# Minibinder design against a DUF2591 domain-containing protein

The target is the DUF2591 domain-containing protein from Chelatococcus reniformis.

Target sequence: MTSDPQALRATVEASRGPLDDETLGRVICAIMGVEFSRAPAWGSDKQIAVYGQHDSTPVWHGPRHLAPDVSIDAAVGLVERGRPGWRWVVDSDGMAALWSTDETGYAAGEEPCTSPALALIAALLRAKEAEHDA

Starting binder sequence: MSLEISIEYDPEKEVAVVKIKREEPPGDYTIEVSKDLGKASREVIKELVEATGDVDLAKYLLFEGSKEARKQ

Predicted complex (target, then binder):
């Protein structure tokens, strides 16, 4: 892995707004379990595409203002893709948690985030950290 | 099944104290939840599952307890 999920989560939890494009790309790739390659952005309405290594199809693409670090809907989409079948909760205080329906799967961010979208991302990264510790 | 649940912060221990009173089967539970969800959370989840009979409620109470512990 070229990106450490614990370091990425610390960056996300410290962010005061949307992530920069490279950090967003690294975050999406870490959550999806692929090695980050690039996150090109283009156009006056700013489209972005996030690619993993050796892939010609992006792991995520769309308008930058609808990306998972801004849009709760997009962040929930990452939860559904990265942790299929898991439950999630997010509050307006910037905390989120995810869990499986058995006793073993649980992940939550450790610090409040500036938005619910970032909070869901932090919880997803915490879940990835737990995989590395297992 | 009827559950009475309260969550209160204990400043000396720096934990949230989750109290659960269950009528069927009868039981009184007091479970401490720290702000650090990465430590001892499996054991706390098991206690909350025993007290509530519900894995989802147990994990929700863990989330709410950790938020209460963090308010300080």
């Amino acid at each position: 892995m070229t990106s450490d999920p614990q370091a990425l989560r610390a960056t996300v939890e410290a962010s005061r707004g949307p992530l920069d494009d490279e950090t967003l790309g690294r975050v999406i790739c870490a959550i999806m379990g692929v090695e980050f390659s690039r996150a090109p952005a283009w156009g006056s309405d700013k489209q972005i595409a996030v690619y993993g290594q050796h892939d010609s199809t992006p792991v995520w693409h769309g308008p930058r203002h609808l990306a998972p670090d801004v849009s709760i809907d997009a962040a929930v989409g990452l939860v559904e893709r990265g942790r299929p079948g898991w439950r999630w909760v997010v509050d307006s205080d910037g905390m989120a948690a995810l869990w499986s329906t058995d006793e073993t799967g649980y992940a939550a961010g450790e610090e409040p985030c500036t938005s619910p979208a970032l909070a869901l991302i932090a919880a997803l990264l915490r879940a990835k950290e737990a995989e590395h510790d297992a | 099944m009827s559950l009475e649940i309260s969550i209160e912060y204990d400043p000396e221990k720096e934990v949230a104290v989750v109290k659960i009173k269950r009528e069927e089967p009868p039981g009184d539970y007091t479970i401490e939840v720290s702000k650090d969800l990465g430590k001892a959370s499996r054991e706390v989840i098991k206690e909350l599952v025993e007290a509530t009979g519900d894995v989802d409620l147990a994990k929700y109470l863990l989330f709410e307890g950790s938020k209460e512990a963090r308010k300080q």

All structures here are computed, and every change in binding is a prediction drawn from the modelled interface rather than a measurement.

## 1. p.Asp56Glu

Predicted binding is weaker with p.Asp56Glu than for the starting binder, which remains the working design. The mutation lengthens an acidic side chain in the binder's second helix and keeps its charge. Neither version settles into a reliable position on the target, so contacts cannot explain the difference.

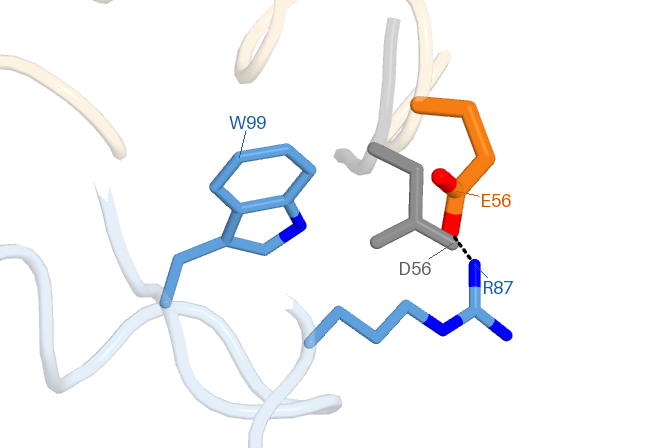
The binder's p.Asp56Glu is shown with target Arg87 and Trp99, with the old side chain in gray, the new one in orange and target residues in blue. In every panel, a dashed line is a polar contact in that particular model; a bond that most other predictions lack is treated as absent in the text.

## 2. p.Lys46Thr/p.Phe63Leu

The pair p.Lys46Thr/p.Phe63Leu is computed to be unfavorable and is dropped. It removes a positive charge from the binder's first helix and an aromatic ring from the second. The placement of the binder stays uncertain, and the effects of the two mutations cannot be separated.

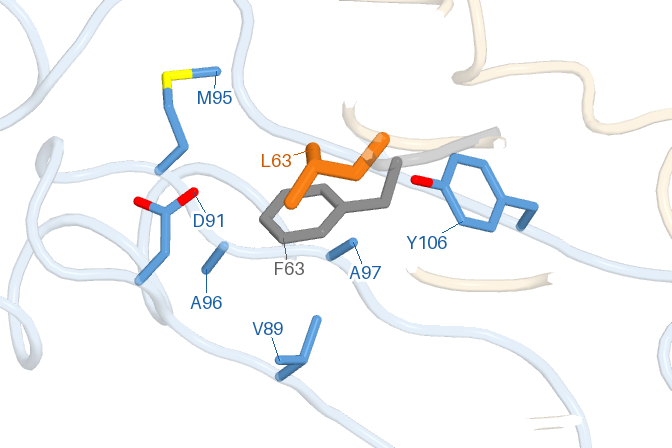
The binder's p.Phe63Leu is shown with target Val89, Asp91, Met95, Ala96, Ala97 and Tyr106.

## 3. p.Asp56Ile/p.Leu62Tyr

With p.Asp56Ile/p.Leu62Tyr, predicted binding is weaker, and the working design is unchanged. In the second helix, an acid becomes a branched hydrocarbon and a leucine becomes a larger aromatic residue. There is still no dependable binding mode from which to read a cause.

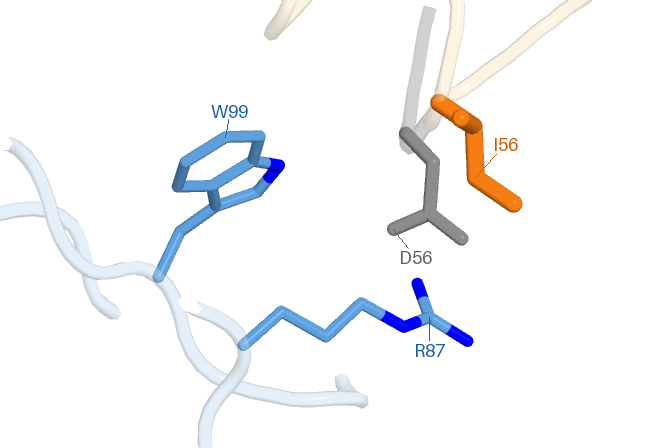
The binder's p.Asp56Ile is shown with target Arg87 and Trp99.

## 4. p.Lys59Gly

Predicted binding is much stronger with p.Lys59Gly, and this mutant becomes the working design. The binder now takes up a defined position, with Gly59 of its second helix just grazing the target's Trp99 and Tyr106, both on strands.

Glycine has no side chain to offer these rings, so the benefit probably comes from what is removed. A long, charged lysine may keep the helix from approaching the aromatic surface. Although glycine usually destabilizes a helix, the extra room appears to matter more here.

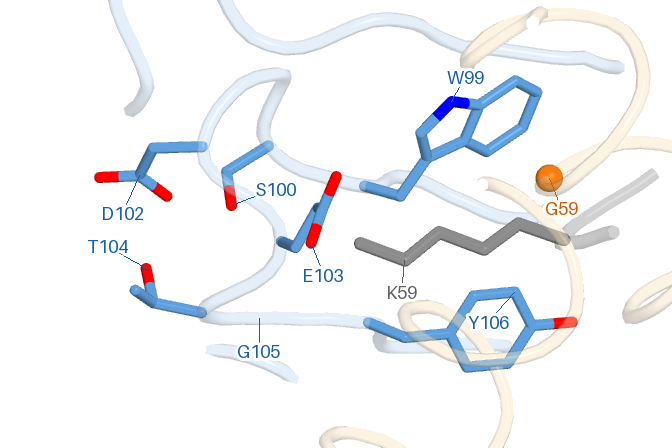
The binder's p.Lys59Gly is shown with target Trp99, Ser100, Asp102, Glu103, Thr104, Gly105 and Tyr106.

## 5. p.Ser41Ala/p.Ile45Tyr

The double mutation p.Ser41Ala/p.Ile45Tyr is computed to be highly favorable, and both changes to the first helix are carried forward. Binder Ile45 rests against target Trp99 and Glu103. Tyr45 keeps those contacts, reaches Tyr106 and forms a hydrogen bond to the backbone of Ser100. At position 41, serine lies against Tyr106, whereas alanine only brushes it.

Elsewhere, binder Asp56 gains a hydrogen bond to Trp99, the backbone of binder Phe63 gains one to Tyr106, and binder Lys39 meets Asp133. Binder Leu37 leaves Tyr106, and binder Asp36 no longer sits near the like charge of Glu110.

Tyrosine plausibly suits this spot because its ring can lie among the target's aromatics while its hydroxyl reaches a backbone partner. Alanine may contribute as well, since the two mutations arrive together.

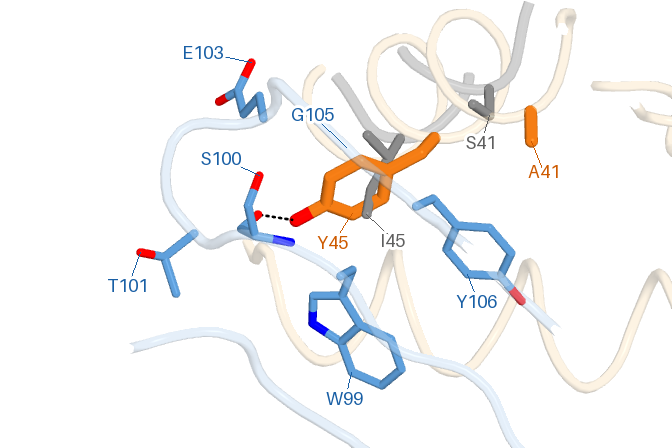
The binder's p.Ser41Ala/p.Ile45Tyr is shown with target Trp99, Ser100, Thr101, Glu103, Gly105 and Tyr106.

## 6. p.Tyr45Ile/p.Gly59Lys

Under p.Tyr45Ile/p.Gly59Lys, predicted binding is far weaker, so the working design stands. Both positions return to their starting residues, and the binder loses its defined placement around target Trp99 and Tyr106. Ala41 is the only remaining difference from the start, and it is evidently not enough to hold the modelled complex together.

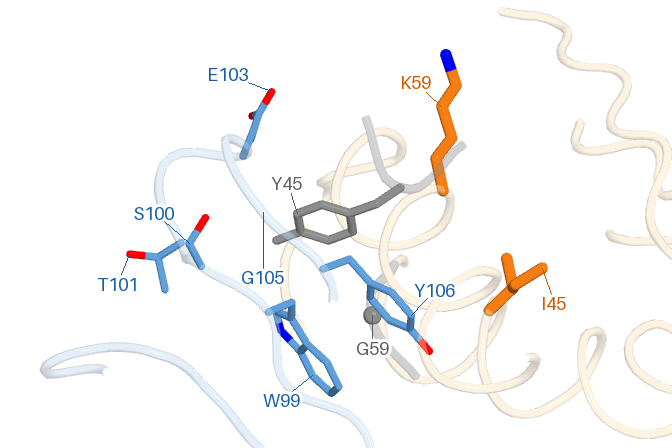
The binder's p.Tyr45Ile/p.Gly59Lys, laid onto the working design's pose, is shown with target Trp99, Ser100, Thr101, Glu103, Gly105 and Tyr106.

## 7. p.Tyr60Arg

The mutation p.Tyr60Arg is computed to be about neutral and is not adopted. Tyr60, in the binder's second helix, only skims target Trp99, while arginine lies more fully against it. Binder Arg42 also gains a hydrogen bond to the backbone of target Thr104. Arginine often pairs well with aromatic rings, but the added contacts bring no clear predicted benefit, which suggests some tolerance at position 60.

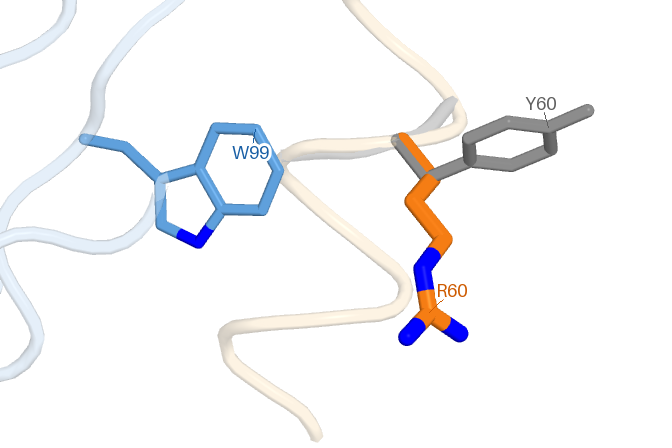
The binder's p.Tyr60Arg is shown with target Trp99.

## 8. p.Arg42Lys/p.Tyr45Ile

Predicted binding weakens with p.Arg42Lys/p.Tyr45Ile, and the mutant is set aside. Binder residue 42 touches target Thr104 as either arginine or lysine. Ile45 keeps Trp99 and Glu103 but gives up Tyr106 and the hydrogen bond to Ser100. The hydrogen bonds from binder Asp56 to Trp99 and from the binder's Phe63 backbone to Tyr106 also disappear, although binder Leu37 and Ala41 settle against Tyr106.

Losing the tyrosine is the likelier cause, though it is not tested alone. This mutant keeps Gly59 and still has a defined placement, which points to Lys59 as the main disruption in mutant 6.

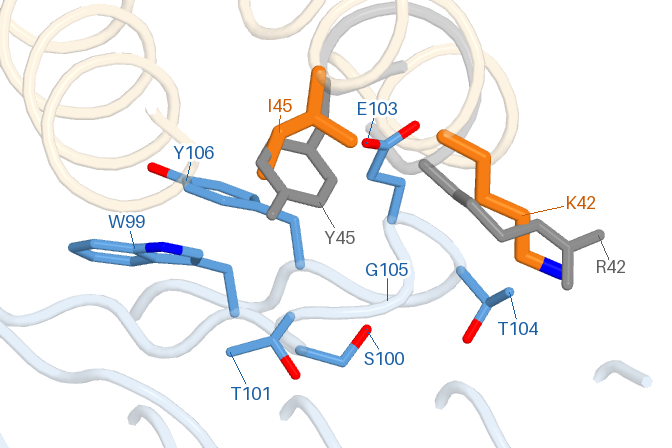
The binder's p.Arg42Lys/p.Tyr45Ile is shown with target Trp99, Ser100, Thr101, Glu103, Thr104, Gly105 and Tyr106.

## 9. p.Gly38Val/p.Lys39Ala

The combination p.Gly38Val/p.Lys39Ala is computed to be unfavorable and is not kept. Both residues lie in the binder loop leading into the first helix. Gly38 makes only slight contact with target Arg126, whereas Val38 presses against Arg126 and Glu110 and forms a backbone hydrogen bond to Arg126. Ala39 loses the lysine's contact with target Asp133, and binder Ala41 makes fuller contact with Tyr106.

The cost may come from removing a positive residue beside an acid, or from valine restricting a loop that needs glycine's flexibility.

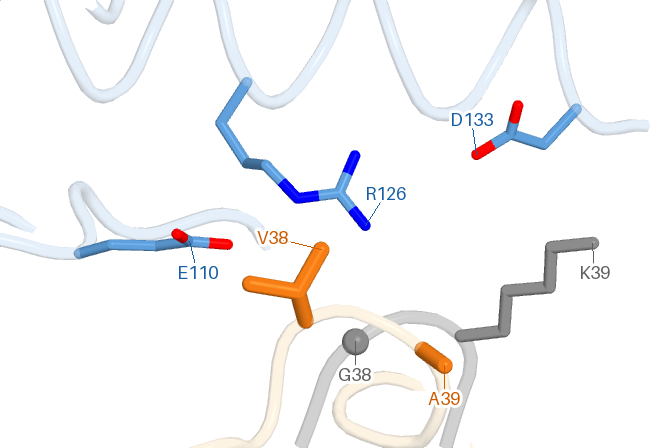
The binder's p.Gly38Val/p.Lys39Ala is shown with target Glu110, Arg126 and Asp133.

## 10. p.Leu62Ile/p.Lys67Leu

For p.Leu62Ile/p.Lys67Leu, predicted binding is weaker, and neither change to the second helix is retained. Binder residue 62 stays against target Tyr106. Lys67 forms a salt bridge with target Asp91, which leucine exchanges for a nonpolar contact with Met95. Binder Asp36 also comes near the like charge of Glu110.

The lost charge pair is a plausible cause, but isoleucine, which branches close to the backbone, may also fit the helix less well than leucine.

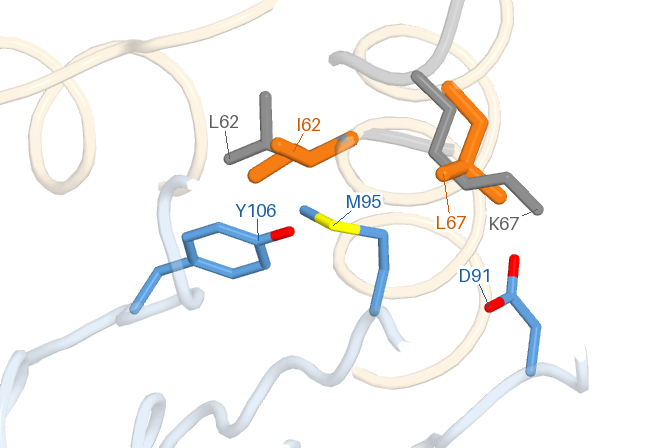
The binder's p.Leu62Ile/p.Lys67Leu is shown with target Asp91, Met95 and Tyr106.

## 11. p.Arg42Pro/p.Glu47Gln

With p.Arg42Pro/p.Glu47Gln, predicted binding is stronger, and the mutant becomes the working design. In the binder's first helix, Arg42 lies against target Thr104, while Pro42 lightly touches Thr104 and Tyr106. Residue 47 has no lasting target contact in either form. Binder Tyr45 extends its contacts to Gly105, and binder Arg70 loses a hydrogen bond to the backbone of Glu110.

Proline is often tolerated near the start of a helix and might help position Tyr45. The contacts explain the gain only weakly, however, and neither mutation can be credited alone.

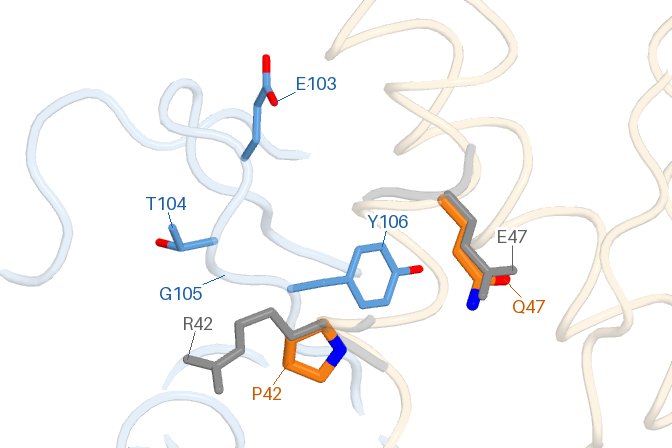
The binder's p.Arg42Pro/p.Glu47Gln is shown with target Glu103, Thr104, Gly105 and Tyr106.

## 12. p.Ala41Leu

The single mutation p.Ala41Leu is computed to be strongly unfavorable, so alanine stays. Both side chains contact target Tyr106, but with leucine, binder Lys39 loses its contact with Asp133. The space beside Tyr106 probably fits only a small residue, and the extra bulk may displace the start of the first helix and the loop before it.

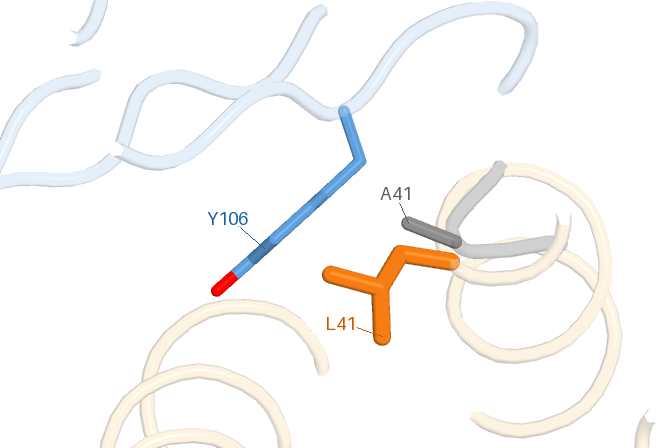
The binder's p.Ala41Leu is shown with target Tyr106.

## 13. p.Glu14Lys/p.Asp36Lys

Predicted binding is essentially unchanged by p.Glu14Lys/p.Asp36Lys, and the working design is kept. Residue 14, on the binder's second strand, has no steady target contact with either charge. In the binder loop, Asp36 also lacks one, whereas Lys36 leans on target Glu110 and forms a salt bridge with Glu111. Binder Val55 gains contact with Glu103. The new charges are complementary, but a salt bridge exposed to water often adds little.

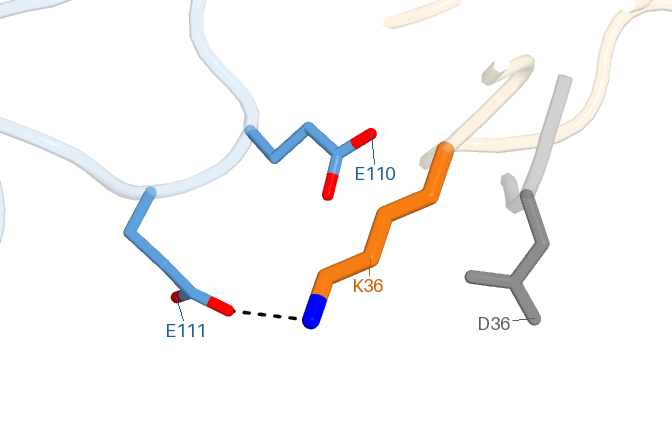
The binder's p.Asp36Lys is shown with target Glu110 and Glu111.

## 14. p.Glu23Lys/p.Asp36Lys

The pair p.Glu23Lys/p.Asp36Lys is computed to make little difference and is not carried forward. Binder loop residue 23 makes no persistent target contact before or after. Lys36 again pairs with target Glu111, and binder Val55 again meets Glu103. Changing which distant glutamate is reversed has no evident effect.

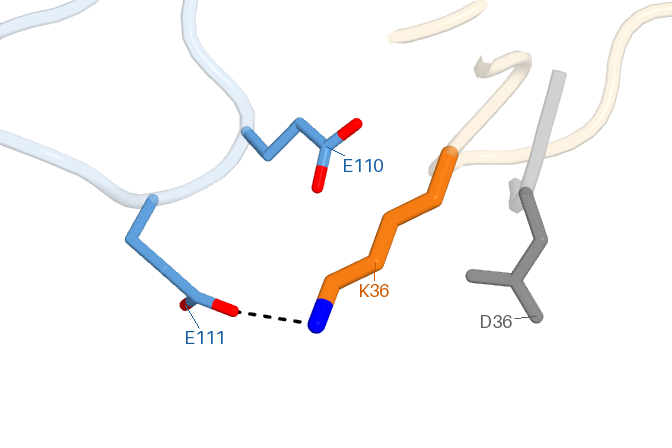
The binder's p.Asp36Lys is shown with target Glu110 and Glu111.

## 15. p.Asp36Lys

On its own, p.Asp36Lys leaves predicted binding about level, so Asp36 remains. The salt bridge to target Glu111 forms, and binder Arg70 regains its hydrogen bond to the backbone of Glu110. With the mutation isolated, it seems unlikely that the partner mutations in mutants 13 and 14 mask a benefit. The charge pair itself appears to be worth little.

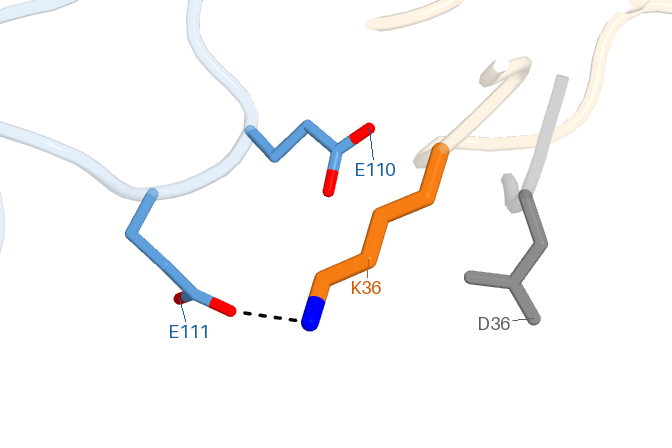
The binder's p.Asp36Lys is shown with target Glu110 and Glu111.

## 16. p.Lys39Tyr/p.Leu62Met

The double mutation p.Lys39Tyr/p.Leu62Met is computed to be unfavorable and is discarded. Binder Tyr39 keeps the contact with target Asp133 and adds a hydrogen bond to it, while Met62 lies against Tyr106 as leucine does. Binder Asp36 comes close to the like charge of Glu110.

A neutral hydrogen bond may be a poor substitute for a positive charge near Asp133, which would also fit mutant 9. Alternatively, position 62 may prefer leucine's shape, which would fit mutant 10.

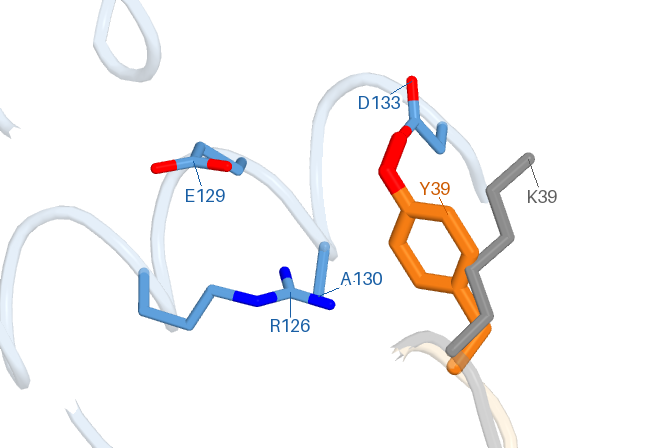
The binder's p.Lys39Tyr is shown with target Arg126, Glu129, Ala130 and Asp133.

## Final design

The best design overall is mutant 11, which carries p.Ser41Ala/p.Arg42Pro/p.Ile45Tyr/p.Glu47Gln/p.Lys59Gly. Its predicted binding is far stronger than that of the start, and its interface is modelled with confidence.

Final binder sequence: MSLEISIEYDPEKEVAVVKIKREEPPGDYTIEVSKDLGKAAPEVYKQLVEATGDVDLAGYLLFEGSKEARKQ

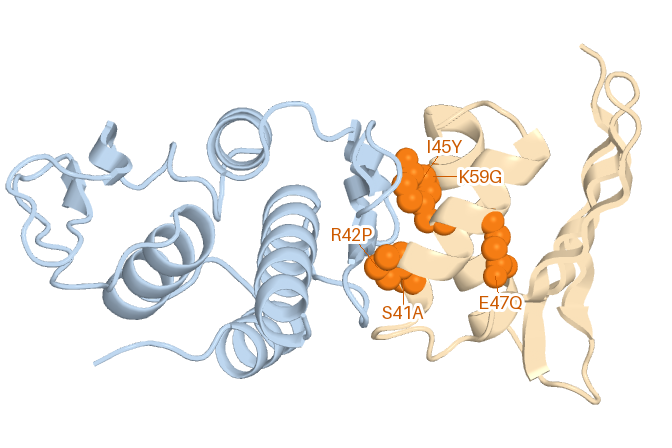
The whole final complex is shown with the target in pale blue, the binder in pale orange and the side chains that differ from the start as orange spheres.

## What this target wants from a binder

The predictions favor two helices fitted closely around the target's Trp99 and Tyr106. On the binder, they favor glycine at 59 and a small residue such as alanine at 41, apparently to leave room for these rings. They also favor tyrosine at 45, which contacts Trp99, Glu103, Gly105 and Tyr106 and hydrogen-bonds to the Ser100 backbone. Pro42 and Gln47 are favored as a pair.

The rest of the modelled interface combines nonpolar cover with matched charges. Binder Phe63 spreads across target Val89, Asp91, Met95, Ala96 and Ala97, and its backbone hydrogen-bonds to Tyr106, which binder Leu62 also touches. Binder Val49 meets Glu103, while binder Val55 meets Thr101 and makes a backbone hydrogen bond to Trp99. Binder Asp56 pairs with Arg87 and hydrogen-bonds to Trp99, and the binder's Lys67 and Lys39 face Asp91 and Asp133, respectively.

The predictions argue most clearly against lysine at 59 and leucine at 41. They also lean against replacing Tyr45, Lys39, Leu62 or Lys67, though that evidence comes from paired mutations. Extra contacts from arginine at 60 or lysine at 36 bring no clear predicted gain.